Interviewer: The target is the integrase zinc-binding domain-containing protein from Austropuccinia psidii MF-1.

Target sequence: MTFHVIYSYIQEASPQISIEGISVADINTTFFEELRNSYTQDNNCRILFQFLTKDCKDNSLIHALDKIWKNSYYEGRFHLLDGIIQHRTKHTCVMTVVDRSLINLVLKECHDSPFSGHLSEDRTREMIKTCIWWPMWQKDAGEYCKTCDRCQKENQSTGKRLGNMIKIQEPSKP

Starting minibinder: SFEETFDRAMRILDELLEAFEGSPSRSRLIIETRENVEDAFEFLRARGSEDAERVFRLLALAWIINLIVLLRDERERQ

Predicted complex (target, then binder):
Amino acid sequence: MTFHVIYSYIQEASPQISIEGISVADINTTFFEELRNSYTQDNNCRILFQFLTKDCKDNSLIHALDKIWKNSYYEGRFHLLDGIIQHRTKHTCVMTVVDRSLINLVLKECHDSPFSGHLSEDRTREMIKTCIWWPMWQKDAGEYCKTCDRCQKENQSTGKRLGNMIKIQEPSKP
Amino acid sequence: SFEETFDRAMRILDELLEAFEGSPSRSRLIIETRENVEDAFEFLRARGSEDAERVFRLLALAWIINLIVLLRDERERQ
Repeated sequence: MTFHVIYSYIQEASPQISIEGISVADINTTFFEELRNSYTQDNNCRILFQFLTKDCKDNSLIHALDKIWKNSYYEGRFHLLDGIIQHRTKHTCVMTVVDRSLINLVLKECHDSPFSGHLSEDRTREMIKTCIWWPMWQKDAGEYCKTCDRCQKENQSTGKRLGNMIKIQEPSKP
Repeated sequence: SFEETFDRAMRILDELLEAFEGSPSRSRLIIETRENVEDAFEFLRARGSEDAERVFRLLALAWIINLIVLLRDERERQ
């Protein structure tokens, strides 16, 4: 039931995300479907999806979720919109949940600049922090920068910026 | 292409700005989203790879989806 229900929900869910009659589906219909389908490839996303659709027959499956996923679920932070899982990090900050295959791609492409191979980890975090969510995304962005040989050489002078100057909050622009 | 995705995202954001022009708080959310998409476009286009384009498609889509949720929240608060 659960596997067929997930496929059926994805196929039969509203094909449009819209507000006031304005549809966003045309940005990239193929990638929208790709994002939805990616949830079936990750155990945490698959189990979470069953609980968000209230179609889980085995409540003990909640214990198979990793701790951060389970805690976020019990805190009521996960929501489903048209087959896309979202995480409300705070009242004014919503992020789109992505699976592991997209995480590595994002970290690579958002960090490696063709004009500056020595970007700090803060820039990678700034690019994704209002956009996509996965457990420990701030830490993962930092670890990617630390494993980059060029960035390790250049970023030793930026260690002070790793402090608590910027809380985990929605970015505000004046 | 990069340009096709960018142009579609900008068109949607412009339509949203027009639809919500009477709401300063919503207009601010839309403008901030546009700035994020523009910054990502400039950064990722400079890389020029197919993987960079795929990432841009993801980020642009995710930002606009997140915006829709935030715009709905502002509607319910009023």

Designer: All structures and binding outcomes here are computed predictions, not measurements.

Interviewer: The first trial makes binder changes E32L and R47Q. E32 has no steady partner; R47 forms a salt bridge with target E109 and hydrogen-bonds to D112's backbone. Is an improvement predicted?

Designer: No, a large step backward. L32 finds no partner, Q47 only grazes E109, and the binder shifts. Losing the positive charge beside two acidic residues is the likely cost, though the changes come together.

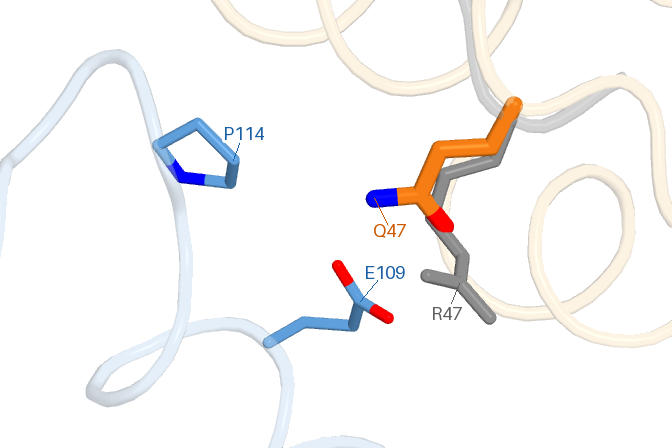
R47Q near target E109 and P114, with the old side chain gray, the new one orange and target residues blue. In every panel, a dashed line is a polar contact in that particular model; the text follows the consensus of the predictions, so the two can differ.

Interviewer: The starting design remains the template. Next come N36R, I65N and R72I. N36 brushes target T130, I65 meets I17 and F32, and R72 hydrogen-bonds to S18's backbone. Stronger or weaker predicted binding?

Designer: Weaker. R36 reaches target T130 and N65 meets I84, but I72 loses contact. The binder moves, and its first helix gives up several hydrophobic contacts, which may explain the decline.

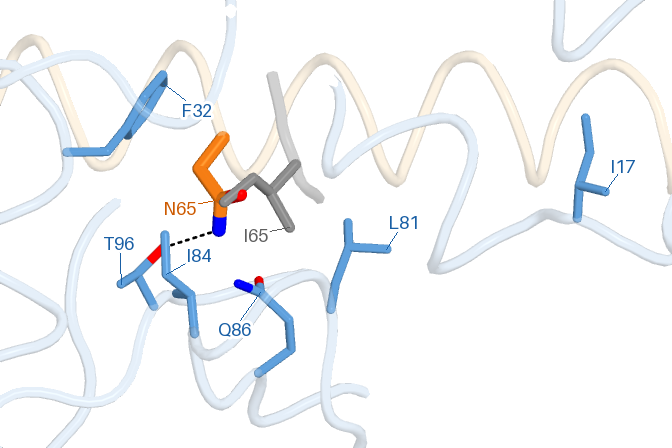
I65N amid target I17, F32 and I84.

Interviewer: Now I12K, L59M and I65S. I12 rests against target V24 and I27, L59 against M127, C131 and I132, and I65 against I17 and F32. Characterise the predicted outcome.

Designer: Improved binding, so this becomes the template. K12 forms a salt bridge with target D26 and hydrogen-bonds to S23's backbone. M59 reaches C110, while S65 makes only glancing contacts. The charge pair plausibly helps, but no change is isolated.

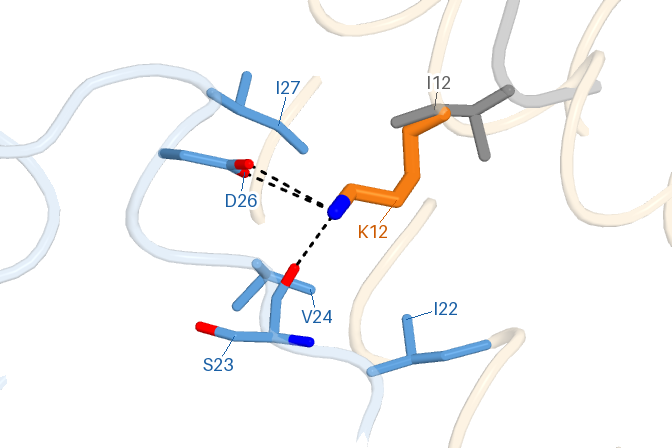
I12K beside target S23, V24, D26 and I27.

Interviewer: Take F20Y, R47Y and L58N. F20 touches target P15, R47 pairs with E109, and L58 nestles among F31, L35, V98, L102 and I132. Which way does predicted binding move?

Designer: Sharply downward, and the model cannot place the binder reliably. Removing a charge pair and putting a polar amide in a hydrophobic pocket are both plausible causes.

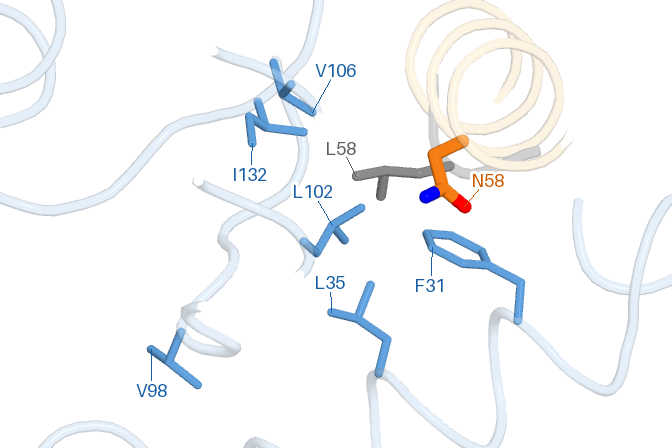
L58N with target F31, L35, V98, L102 and I132.

Interviewer: Would A40Y with S65I be predicted to beat the template? A40 brushes target R123 and M127, and S65 lies lightly against V24, L81, Q86 and T96.

Designer: No, it falls far behind. Y40 meets target F115, and I65 contacts V24, F32, L81 and M95. But the binder shifts, pulling its F43 off target C110 and M127. The added bulk may disturb the fit.

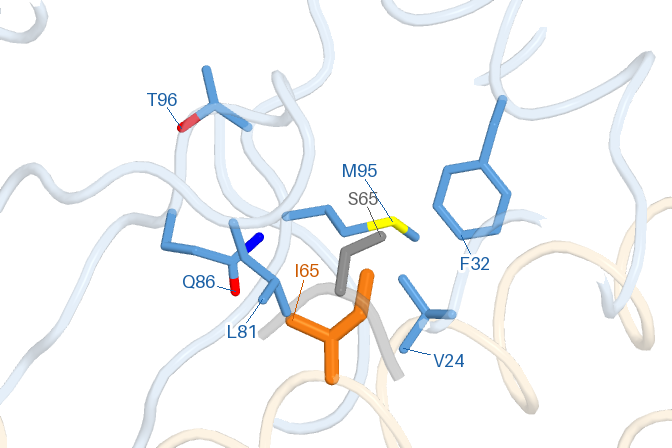
S65I among target V24, F32, L81 and M95.

Interviewer: Consider R47K, R57S and M59F. R47 engages target E109 and D112, R57 touches N28 and F31, and M59 meets C110, M127 and C131. Stronger or weaker in the prediction?

Designer: Neither; it is about equivalent, and the template stays. Despite a shift, K47 keeps the salt bridge to target E109, S57 hydrogen-bonds to N28, and F59 retains C110 and C131. Beside the glutamine and tyrosine variants, this suggests charge matters at binder position 47.

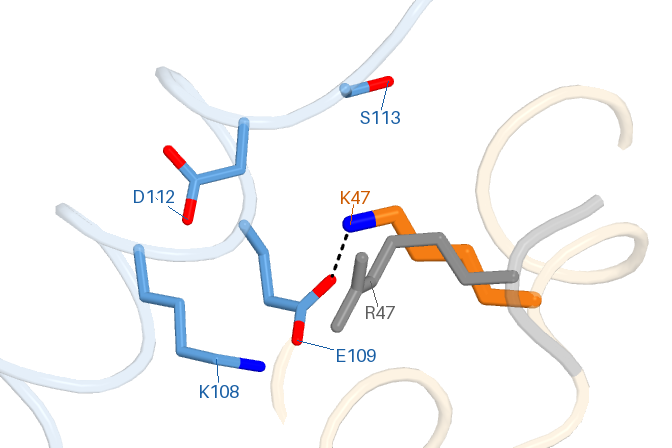
R47K near target K108, E109 and D112.

Interviewer: What outcome is computed for A40L, R54Q and E76L? A40 skims target R123 and M127, R54 forms a salt bridge with E34, and E76 has no steady partner.

Designer: Greatly impaired binding. Q54 loses the bridge, lying against target L102 and L105, while L76 finds Y9. L40 meets F115, and binder F43 is displaced much as with A40Y, so bulk at position 40 is again a suspect.

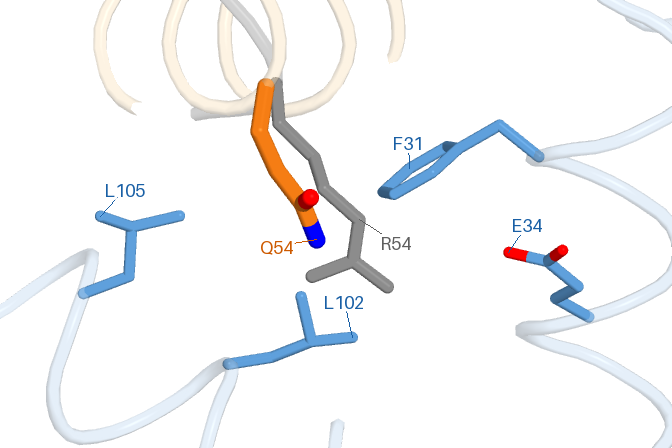
R54Q with target F31, E34, L102 and L105.

Interviewer: Next, L58F and S65A. L58 occupies the pocket around target F31, L35 and L102; S65 grazes V24 and Q86. In what direction, if any, does predicted binding go?

Designer: Downward. F58 keeps target F31, L102 and I132 but trades L35 and V98 for V97 and V106, while A65 touches V24. The ring may fit less well than leucine, though losing the serine hydroxyl could also matter.

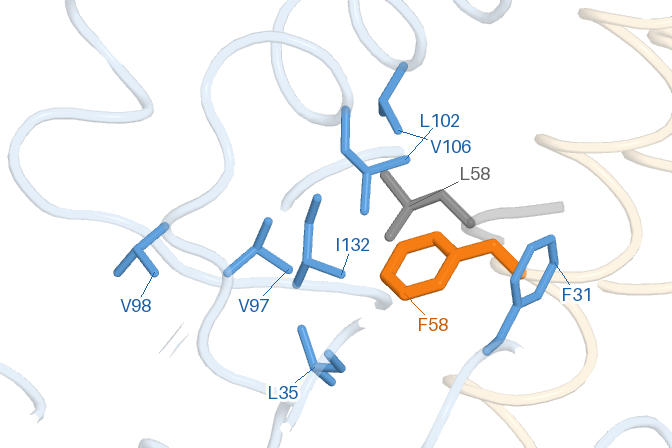
L58F among target F31, L35, L102 and V106.

Interviewer: A19 brushes target P15 and I17, and L61 sits against V24 and F32. Is A19S with L61D a predicted improvement?

Designer: No, roughly equal, so neither is kept. S19 has no steady partner. D61 stays against target F32 and hydrogen-bonds to T29, which may offset the cost of placing a charge beside hydrophobic residues.

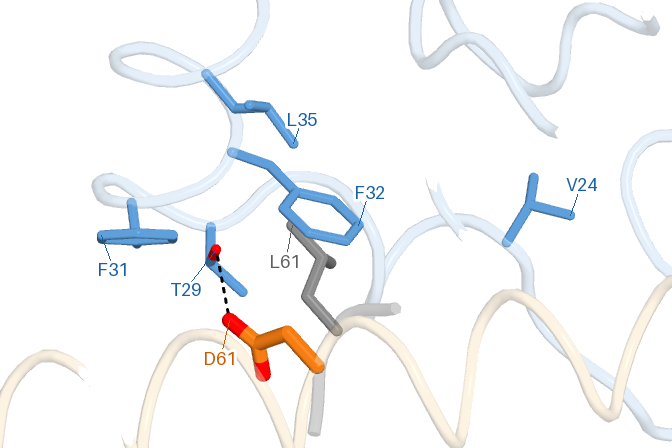
L61D near target V24, T29 and F32.

Interviewer: Then N66S and R72V. N66 hydrogen-bonds to the target backbone at V94, T96, T130 and C131, while R72 only skims I19 and its neighbours. Is the modelled binder stronger or weaker?

Designer: Weaker, although V72 settles against target I17 and I19. S66 bonds to Q86, V94 and T96 but loses T130 and C131. Serine is probably too short to link both stretches of backbone.

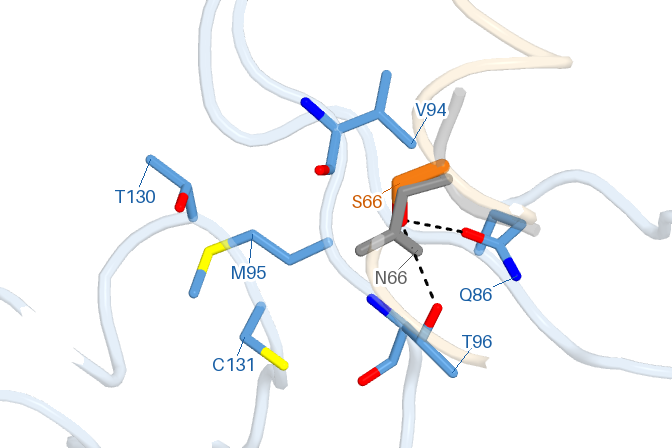
N66S with target Q86, V94, T96, T130 and C131.

Interviewer: Characterise predicted binding for N66Y, R72Y and Q78F. N66 holds those backbone bonds, R72 brushes target I19, and Q78 has no steady contact.

Designer: Severely impaired. Y66 lies against target T92 and C93 without the hydrogen bonds, Y72 meets I19 and I22, and F78 finds nothing. The binder shifts, loosening its R47 from target E109 and D112. The ring at 66 probably cannot fit where the amide does.

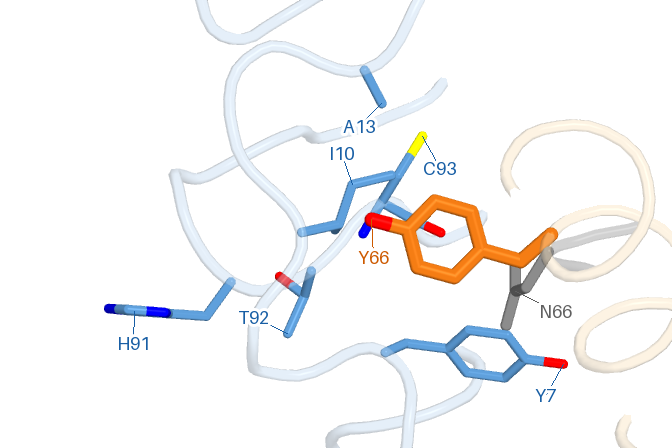
N66Y near target H91, T92 and C93.

Interviewer: Where would S49K and A62P move predicted binding? S49 grazes target E109; A62 touches C131 and hydrogen-bonds through its backbone to T96.

Designer: Far downward. K49 has no steady partner, and P62 meets target M95 and C131 but loses the hydrogen bond as the binder shifts. Proline lacks a backbone NH and tends to kink helices, making it the likelier cause.

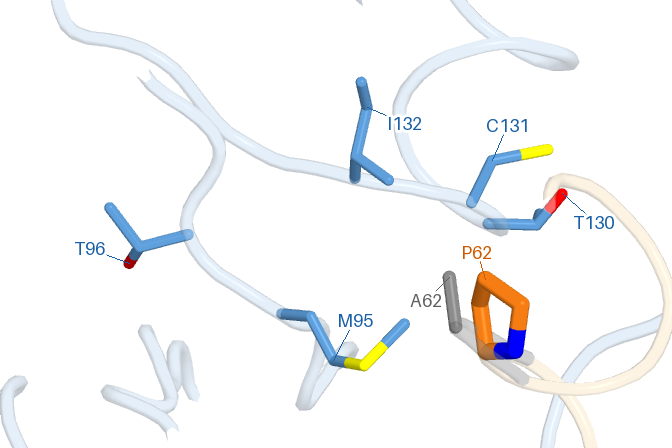
A62P beside target M95, T96 and C131.

Interviewer: Now M59Y, L61F and R72E. M59 contacts target C110, M127 and C131, L61 contacts V24 and F32, and R72 skims I19 and E20. Does the model predict an improvement?

Designer: No, a step backward. F61 adds target F31 and M95, and E72 touches I19, but Y59 keeps only C131 and the binder shifts. The two rings together may crowd the interface, although phenylalanine at 59 appears tolerated.

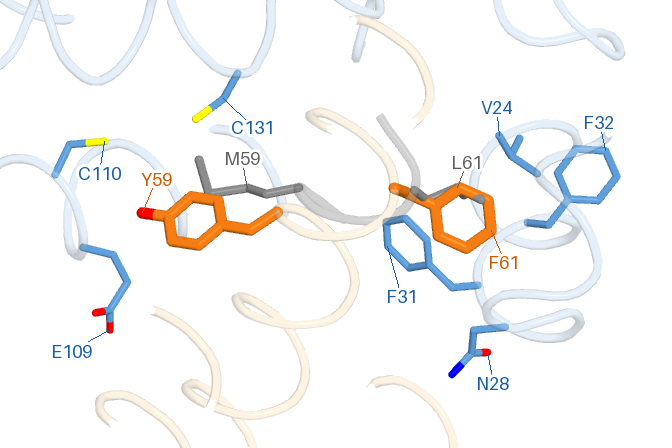
L61F and M59Y with target F31, F32, C110 and C131.

Interviewer: Take A19L and L61I. A19 lies lightly against target P15 and I17, and L61 touches V24 and F32. A stronger or weaker binder, as predicted?

Designer: Stronger, and it becomes the template. L19 rests against target I17, while I61 keeps F32 and exchanges V24 for I27. A closer hydrophobic fit is a reasonable inference, with the credit undivided between the changes.

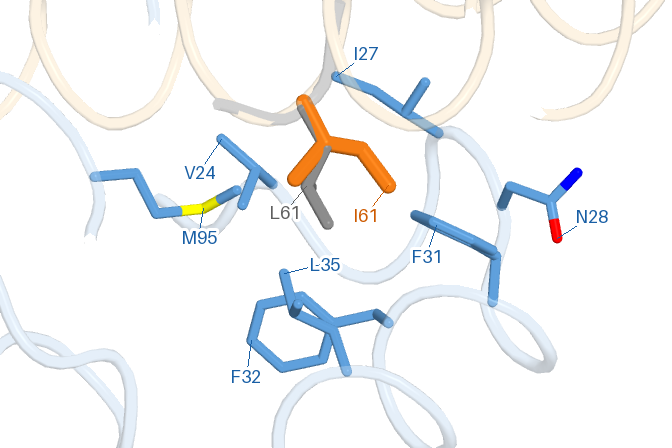
L61I among target V24, I27 and F32.

Interviewer: What is the computed outcome of S65P and N66I? S65 brushes target V24, L81 and Q86; N66 now hydrogen-bonds to the backbone of C93, M95 and C131.

Designer: Greatly impaired binding, with no reliable placement of the binder. Proline probably distorts the helix, and isoleucine's side chain cannot form hydrogen bonds. Either could be responsible.

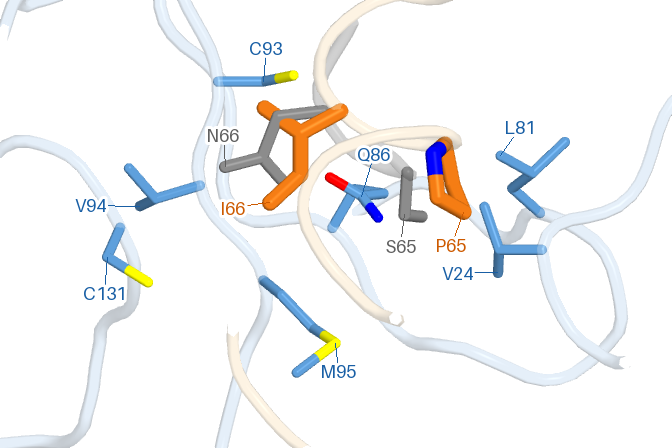
N66I and S65P near target Q86, C93, M95 and C131.

Interviewer: Which design is best overall?

Designer: The one carrying I12K, A19L, L59M, L61I and I65S. It is predicted to bind better than the start, with a confidently modelled interface.

Final sequence: SFEETFDRAMRKLDELLELFEGSPSRSRLIIETRENVEDAFEFLRARGSEDAERVFRLMAIAWISNLIVLLRDERERQ

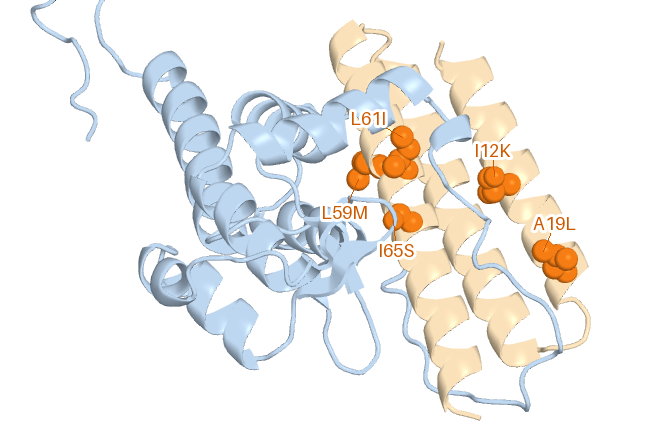
The final complex, with the target pale blue, the binder pale orange and changed side chains as orange spheres.

Interviewer: What does this target want from a binder?

Designer: The predictions favor an intact third helix with well-fitted hydrophobic side chains: leucine at binder position 58 against target F31, L35 and L102, methionine at 59 against C110, M127 and C131, and isoleucine at 61 against I27 and F32. On the first helix, leucine at 19 suits target I17.

They also favor asparagine at binder position 66 for bonding to the target backbone, small residues at 40, 62 and 65, and positive charges at 12, 47 and 54, facing target D26, E109 and E34 respectively.

They argue against proline in the third helix, bulk at 40, a polar or aromatic residue at 58, replacing N66, and neutralising 47. Every trial combines changes, so these preferences for individual positions remain inferences.